An arginine on a helix, with an aspartate and a glutamate about a turn away on either side, is the most distinctive residue of this site on a DUF2218 domain-containing protein from Actinomycetes. The binder is an antibody Fv. All structures and effects here are computed predictions, and none has been confirmed by experiment.

Target sequence: MPHHLLTAHADVATDAPARYAKQLLAHLGRKLEFTTHGATSTARIGDATAEVTIGDGVLTLRATSADEQGLATVEDVLGRHLESFGQRAGLVVTWVRTPTVDAEEPA

Starting Fv: VH: QVQLVQSGAEVKKPGASVKVSCKAFGYTFTDYSMHWVRQAPGQGLEWVGWIYLLVDLTNYAQKFQGRVTMTRDTSISTAYMELSRLRSDDTAVYYCARNDHRYFKFDIWGQGTMVTVSS VL: DIQMTQSPSSVSASVGDRVTIACRASESVRDYLNWYQQRPGKAPQLLIYAASNLHSGVPSRFSGSGSGTDFTLTINSLQPEDFATYYCQQSRHSPLTFGGGTKLEIK

A model of the two together, with the target as the first chain:
Amino acid sequence: MPHHLLTAHADVATDAPARYAKQLLAHLGRKLEFTTHGATSTARIGDATAEVTIGDGVLTLRATSADEQGLATVEDVLGRHLESFGQRAGLVVTWVRTPTVDAEEPA
Amino acid sequence: QVQLVQSGAEVKKPGASVKVSCKAFGYTFTDYSMHWVRQAPGQGLEWVGWIYLLVDLTNYAQKFQGRVTMTRDTSISTAYMELSRLRSDDTAVYYCARNDHRYFKFDIWGQGTMVTVSS
Amino acid sequence: DIQMTQSPSSVSASVGDRVTIACRASESVRDYLNWYQQRPGKAPQLLIYAASNLHSGVPSRFSGSGSGTDFTLTINSLQPEDFATYYCQQSRHSPLTFGGGTKLEIK
């Protein structure tokens, strides 16, 4: 029985990673329960997981899910909101996914 | 098979509220978000907002902020849009459309609900 | 808000003609650009997503191109059922916005 989780991450270059993290977590935190350990804040979206990590000159977003639909949901929730907050700064969120070997086209 | 079925036409007076429903058939409701788009008679398409169906997270166009509420009931695969303090320029057909997060596209649309606001 | 400008606002053409419809965004939407067809009295239907990908079941005479700010929908060998209004729509930034539409009339 495969137990592999699908993962994706996006490293968003910015000179204000903590400020954008604060905006993102404050906005999403109205509906999501983030738990913070060190520089990383984590929340569940259904059975999927969203992570936000503050780095030096970078804000890292990570999505983890058992299926494609949950992964896409987390990617959209994190990425779209961050791009909105960073629109004037031209922030771009580009996701790098782990290739899935068991993926099939929808029936 | 895959379809969105909306509630019937509504006639309302200015100042009232309307709640339009959108029931999903033939797919996993919470895999998608639901968007609402309206079209005034003879006019183009105007996005109202969306709701993520797996988590109750919403985004509304600024002009509707404070007047629109989008909700869902996952047990019956139904999304709702409620618009309050109606005025005559809210007269439009209101569509629900599912959004495929993988491709950022509105691939299935409801048939539309005509909301007429008149005294 | 990202403004979407379509041209022309209307066009008359004959069956068999090639028709080109333009869409310009007020700022880059990368490839987050969709095209919809709306027949009179009906809901819109998706034609093209991500600027150039043909939606399942859409005839191959439809094609899309462009990226950034300038996009084109092309209908090769126009058919009588193509009489409709066509909308472009950006999906990069909230609020999601549509072009004003192009009404295609068959001579």

Binder residues are marked VH or VL, and unmarked residues belong to the target. Numbering runs sequentially along each chain and follows no antibody scheme. Each step is compared with the reference, the best design up to that point.

## Step 1: VH 54 and VL 92

What do VH Leu54Ile and VL Arg92Tyr do together?

Predicted binding is improved, and both mutations enter the reference. In CDR-H2, the leucine lies against Ile45 and Gly46, while the isoleucine keeps only Gly46. In CDR-L3, the arginine's salt bridge to Glu83 and backbone hydrogen bond to Arg80 give way to a tyrosine that grazes Arg80, Glu83 and Val92. VL Glu27 also loses its hydrogen bond to Gln87. These losses do not explain the gain.

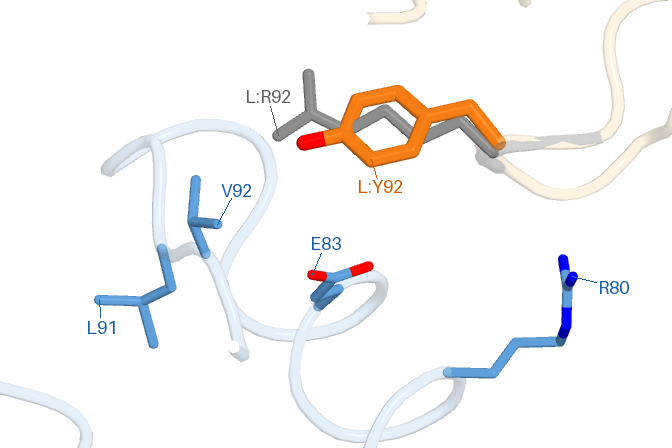
VL Arg92Tyr, with the old side chain in gray, the new one in orange, and target Arg80, Glu83, Leu91 and Val92 in blue. Here and below, any dashes link polar atoms that lie close in one sampled model; the description keeps to bonds found in a majority of the models.

## Step 2: VH 54 and VL 93

How does the design fare with VH Ile54Thr and VL His93Ser?

Predicted affinity is much lower, so the reference stands. The isoleucine rests on Gly46, and the CDR-L3 histidine on Glu83 and Gln87. With a more polar residue at the first spot and a smaller one at the second, the Fv cannot be placed reliably. Either mutation could be responsible.

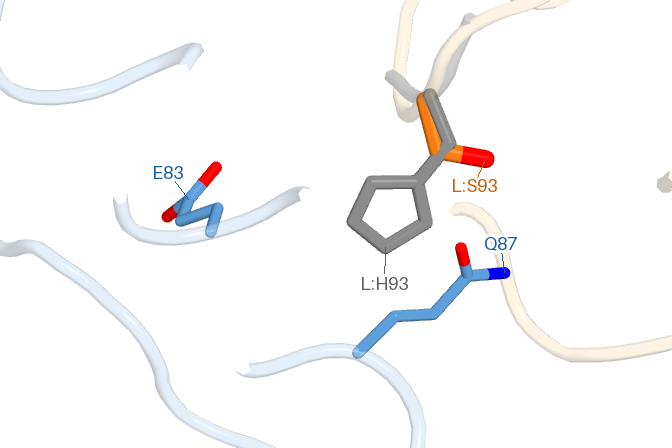
VL His93Ser, laid onto the reference pose beside target Glu83 and Gln87.

## Step 3: VL 92

What happens when VL Tyr92Arg restores the starting residue?

Predicted binding is essentially unchanged, and the reference keeps its tyrosine. The backbone hydrogen bond to Arg80 returns, as does the bond from VL Glu27 to Gln87, though the salt bridge to Glu83 does not. Since either residue serves here, the gain in step 1 probably comes from VH Leu54Ile.

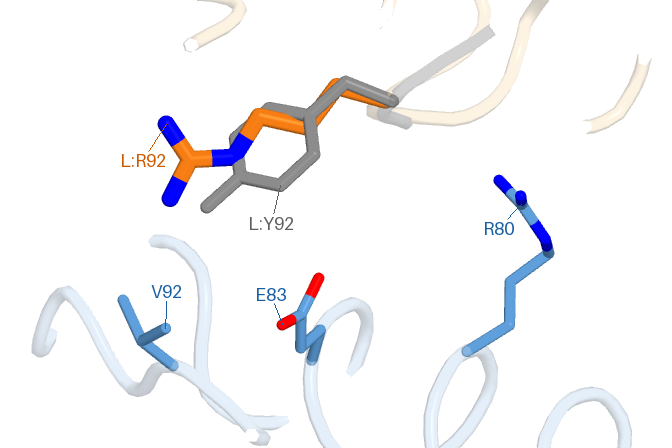
VL Tyr92Arg with target Arg80, Glu83 and Val92.

## Step 4: VH 56 and VH 57

What follows from the adjacent CDR-H2 mutations VH Asp56Gly and VH Leu57Trp?

By the model, the variant is far less likely to bind, and it is set aside. Both original residues hold Lys31, the aspartate by a salt bridge and the leucine by packing. Glycine removes the charge and tryptophan may crowd the lysine, but the variant yields no trustworthy structure to check either idea against.

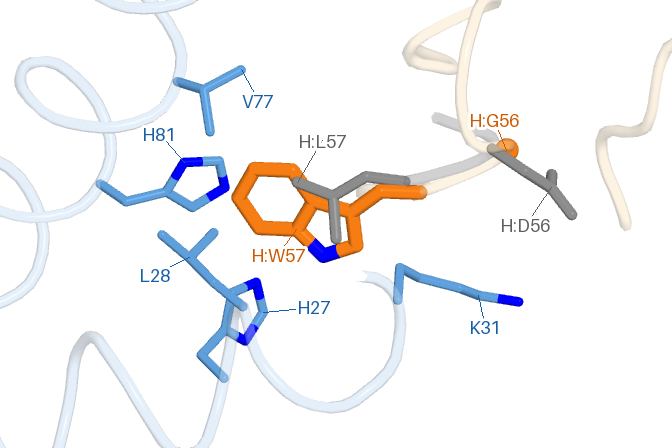
VH Asp56Gly and VH Leu57Trp, overlaid on the reference pose with target His27, Leu28, Lys31, Val77 and His81.

## Step 5: VH 54 and VL 93

What if VH Ile54Thr is paired with VL His93Asn?

Predicted binding is sharply reduced, and neither mutation is kept. The packing on Gly46, Glu83 and Gln87 gives way to an uncertain binding mode. This pair and the one in step 2 both introduce threonine and remove the histidine ring, so the two possible causes remain entangled.

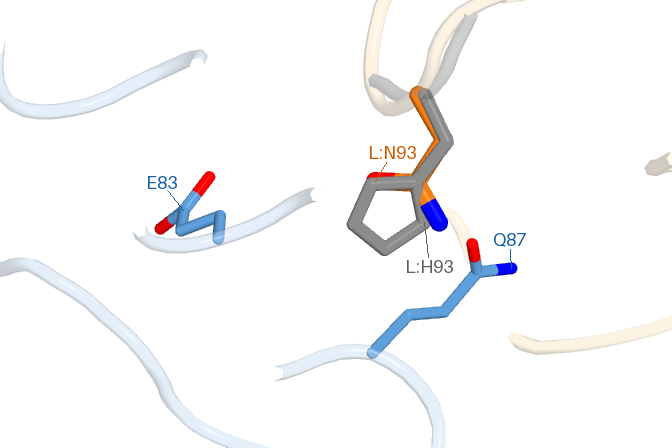
VL His93Asn, placed on the reference pose next to target Glu83 and Gln87.

## Step 6: VH 52 and VH 102

How do VH Tyr52His and VH Arg102Leu affect the interface?

Predicted affinity falls steeply, leaving the reference as it is. The CDR-H2 tyrosine hydrogen-bonds to Asp76 and nestles against Asp76, Val77 and His81, while the CDR-H3 arginine lies along Glu68 and Ala72. The variant has no dependable pose. Histidine may be too short to replace the tyrosine, and leucine offers Glu68 no opposite charge, but their shares of the loss are unknown.

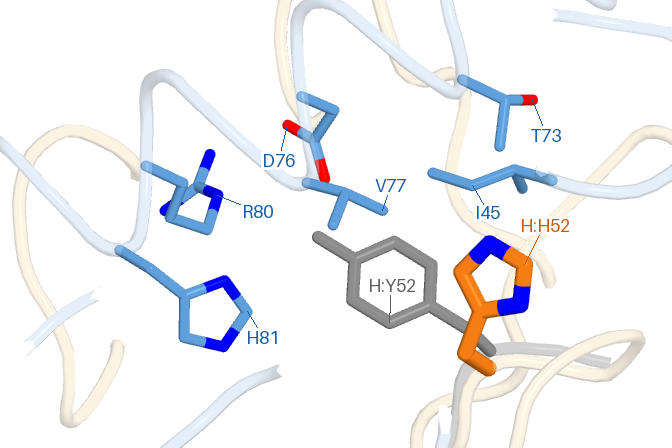
VH Tyr52His, laid onto the reference pose among target Ile45, Thr73, Asp76, Val77, Arg80 and His81.

## Step 7: VH 52

What does VH Tyr52Arg do alone?

It greatly reduces predicted binding and is dropped. Arginine could in principle pair with Asp76, yet the model finds no convincing complex. The likely reason is that this spot suits a ring against Val77 and His81 with a hydroxyl for Asp76, and a flexible, charged chain is a poor substitute.

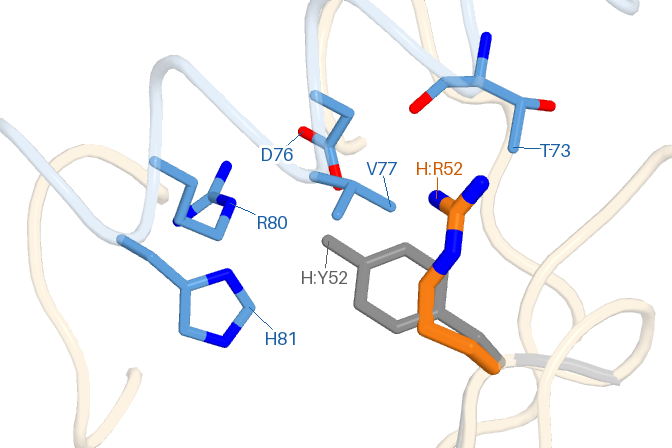
VH Tyr52Arg, overlaid on the reference pose with target Thr73, Asp76, Val77, Arg80 and His81.

## Step 8: VH 102 and VL 91

What comes of combining VH Arg102Asn with VL Ser91Tyr?

Modelled affinity is far lower, and the reference holds. The arginine packs against Glu68 and Ala72, and the CDR-L3 serine makes a backbone hydrogen bond to Arg80. Asparagine has less reach and no charge, while tyrosine may not fit where serine does. With the variant's placement uncertain, both explanations are conjecture.

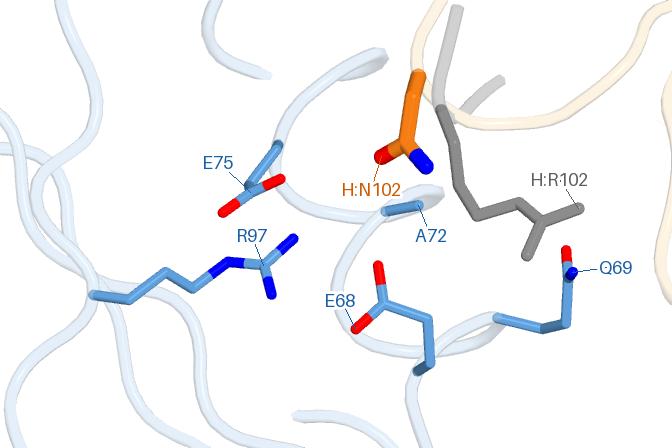
VH Arg102Asn, placed on the reference pose near target Glu68, Gln69, Ala72, Glu75 and Arg97.

## Step 9: VH 102

How does the model respond to the charge reversal VH Arg102Glu?

It rates the Fv much less likely to bind, so the arginine stays. No reliable pose emerges. An acid would plausibly be repelled by Glu68 and lose the long chain's packing on Ala72. This single mutation suggests that losing the arginine also contributes in steps 6 and 8.

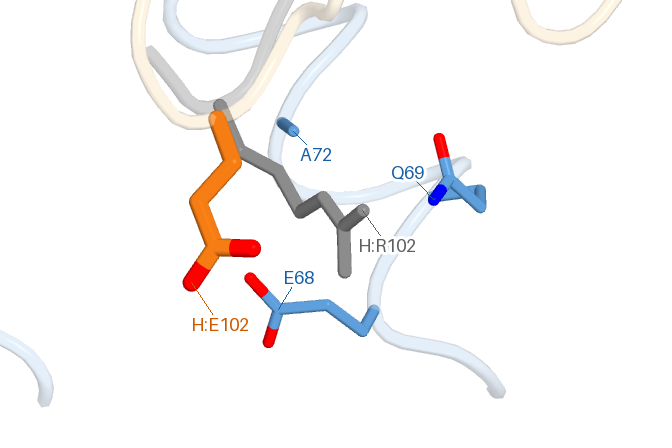
VH Arg102Glu, laid onto the reference pose beside target Glu68, Gln69 and Ala72.

## Step 10: VH 54

What is the effect of VH Ile54Val?

Predicted affinity is about the same, and isoleucine remains in the reference. Valine, one carbon smaller, trades packing on Gly46 for light contact with Ile45, Gly46 and Thr73. Elsewhere, VH Arg102 picks up contact with Gln69. Either of these nonpolar, beta-branched side chains seems adequate, even without a snug fit.

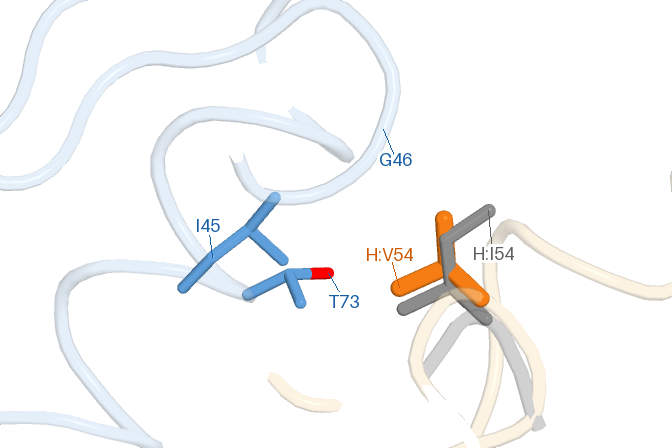
VH Ile54Val with target Ile45, Gly46 and Thr73.

## Step 11: VH 57

Where does VH Leu57Asn leave the design?

Predicted binding is heavily reduced, and the mutation is discarded. Leucine leans on Lys31, presumably along the lysine's hydrocarbon stem. Asparagine is similar in size but polar, and with it the model cannot settle on a complex, which points to a need for nonpolar packing here.

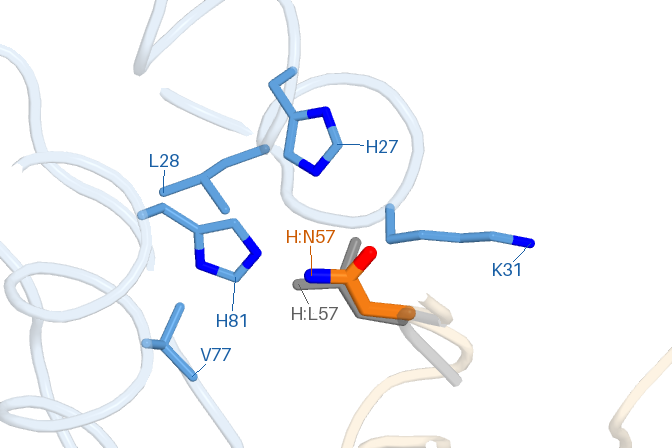
VH Leu57Asn, overlaid on the reference pose with target His27, Leu28, Lys31, Val77 and His81.

## Step 12: VH 104

What does VH Phe104Arg change in CDR-H3?

Predicted affinity is higher, and this variant becomes the reference. Phenylalanine simply lies against Asp76 and Arg80. Arginine keeps the packing on Arg80 and forms salt bridges with both Asp76 and Glu83. It also puts a positive charge close to Arg80, but pairing with the flanking acids apparently outweighs that repulsion.

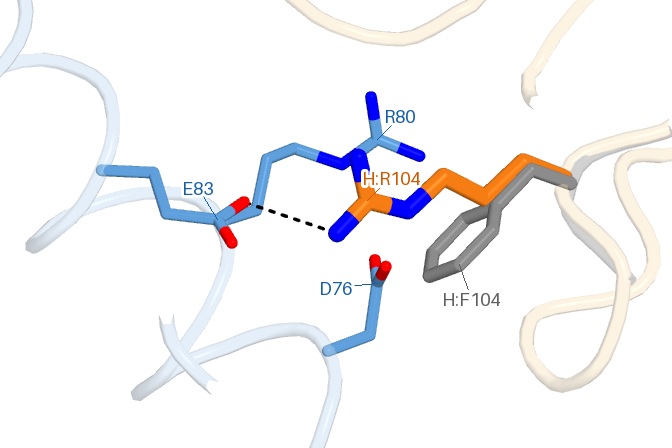
VH Phe104Arg with target Asp76, Arg80 and Glu83.

## Step 13: VH 52 and VH 58

How do VH Tyr52Arg and VH Thr58Leu perform on this reference?

The pair makes binding far less likely, by the model, and is not carried forward. The CDR-H2 threonine has no consistent target contact, whereas the tyrosine engages Asp76, Val77 and His81. The variant cannot be positioned with confidence. Given step 7, losing the tyrosine is probably enough to account for this, and the leucine's effect is unknown.

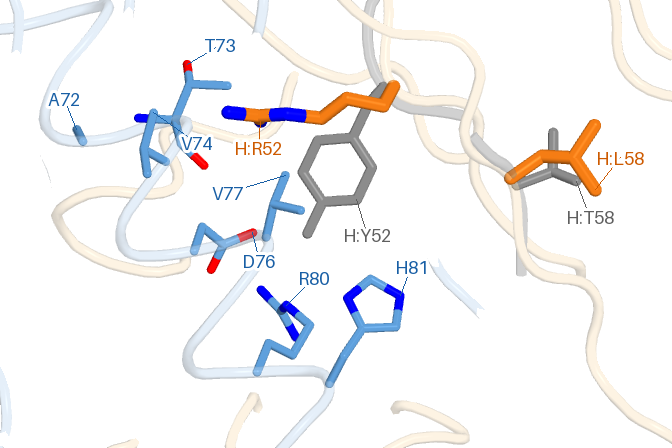
VH Tyr52Arg and VH Thr58Leu, laid onto the reference pose with target Ala72, Thr73, Val74, Asp76, Val77, Arg80 and His81.

## Step 14: VH 104

What happens with VH Arg104Asp?

Computed affinity is much lower, so the reference keeps arginine. The salt bridges to Asp76 and Glu83 vanish and the Fv shifts, leaving the aspartate just brushing His27. VH Arg102 also loses its salt bridge to Glu68 and moves away from the like-charged Arg97. Repulsion between the new acid and Asp76 and Glu83 plausibly drives the shift.

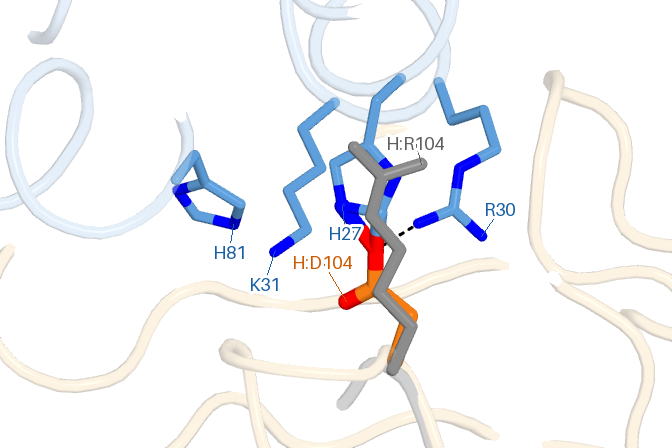
VH Arg104Asp, with the earlier binder laid onto the new pose near target His27, Arg30, Lys31 and His81.

## Step 15: VH 99

How does VH Asn99Glu in CDR-H3 turn out?

Predicted binding is improved, and the mutation joins the reference. Asparagine hardly reaches Arg80, while the longer, charged glutamate forms a salt bridge with it, which seems to outweigh the cost of sitting near Asp76. VH Asn59 also gains hydrogen bonds to His27 and His81, and VH Arg102 loses its packing on Glu68 but keeps the salt bridge.

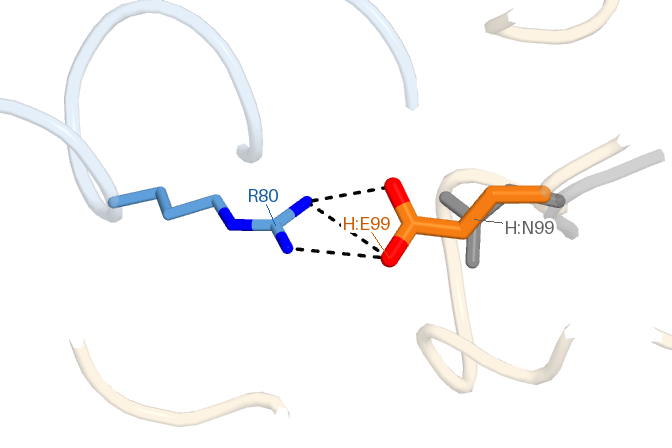
VH Asn99Glu with target Arg80.

## The resulting design

Which design comes out best?

It is the Fv carrying VH Leu54Ile, VH Asn99Glu, VH Phe104Arg and VL Arg92Tyr. Its predicted binding is greatly improved over the start, and its interface is modelled with confidence.

Final Fv: VH: QVQLVQSGAEVKKPGASVKVSCKAFGYTFTDYSMHWVRQAPGQGLEWVGWIYLIVDLTNYAQKFQGRVTMTRDTSISTAYMELSRLRSDDTAVYYCAREDHRYRKFDIWGQGTMVTVSS VL: DIQMTQSPSSVSASVGDRVTIACRASESVRDYLNWYQQRPGKAPQLLIYAASNLHSGVPSRFSGSGSGTDFTLTINSLQPEDFATYYCQQSYHSPLTFGGGTKLEIK

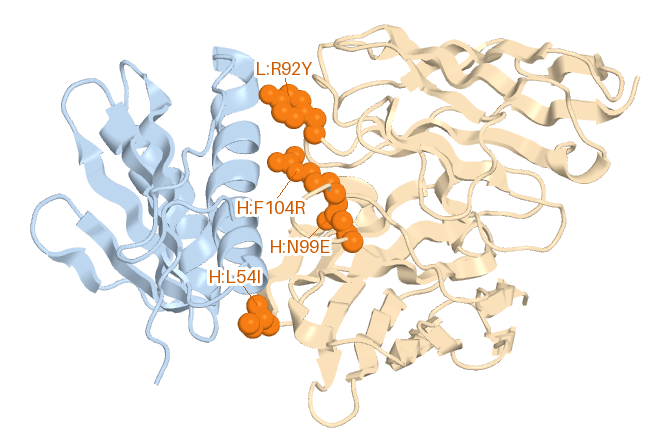
The whole final complex, with the target in pale blue, the binder in pale orange, and side chains that differ from the start as orange spheres.

What does this target want from a binder?

The predictions favor a CDR-H3 that complements the charges on the target's helix: glutamate at VH 99 for Arg80, arginine at VH 104 for Asp76 and Glu83, and arginine at VH 102 for Glu68. In CDR-H2, they favor tyrosine at VH 52 against Asp76, Val77 and His81, leucine at VH 57 against Lys31, and isoleucine or valine at VH 54. VL 92 accepts tyrosine or arginine. VH Asp56, VL Ser91 and VL His93 are prudent to keep, although they are changed only alongside other mutations.

The predictions disfavor acids at VH 102 or VH 104, arginine in place of the ring at VH 52, and polar asparagine at VH 57. A nearby like charge appears tolerable when the same side chain also makes a salt bridge.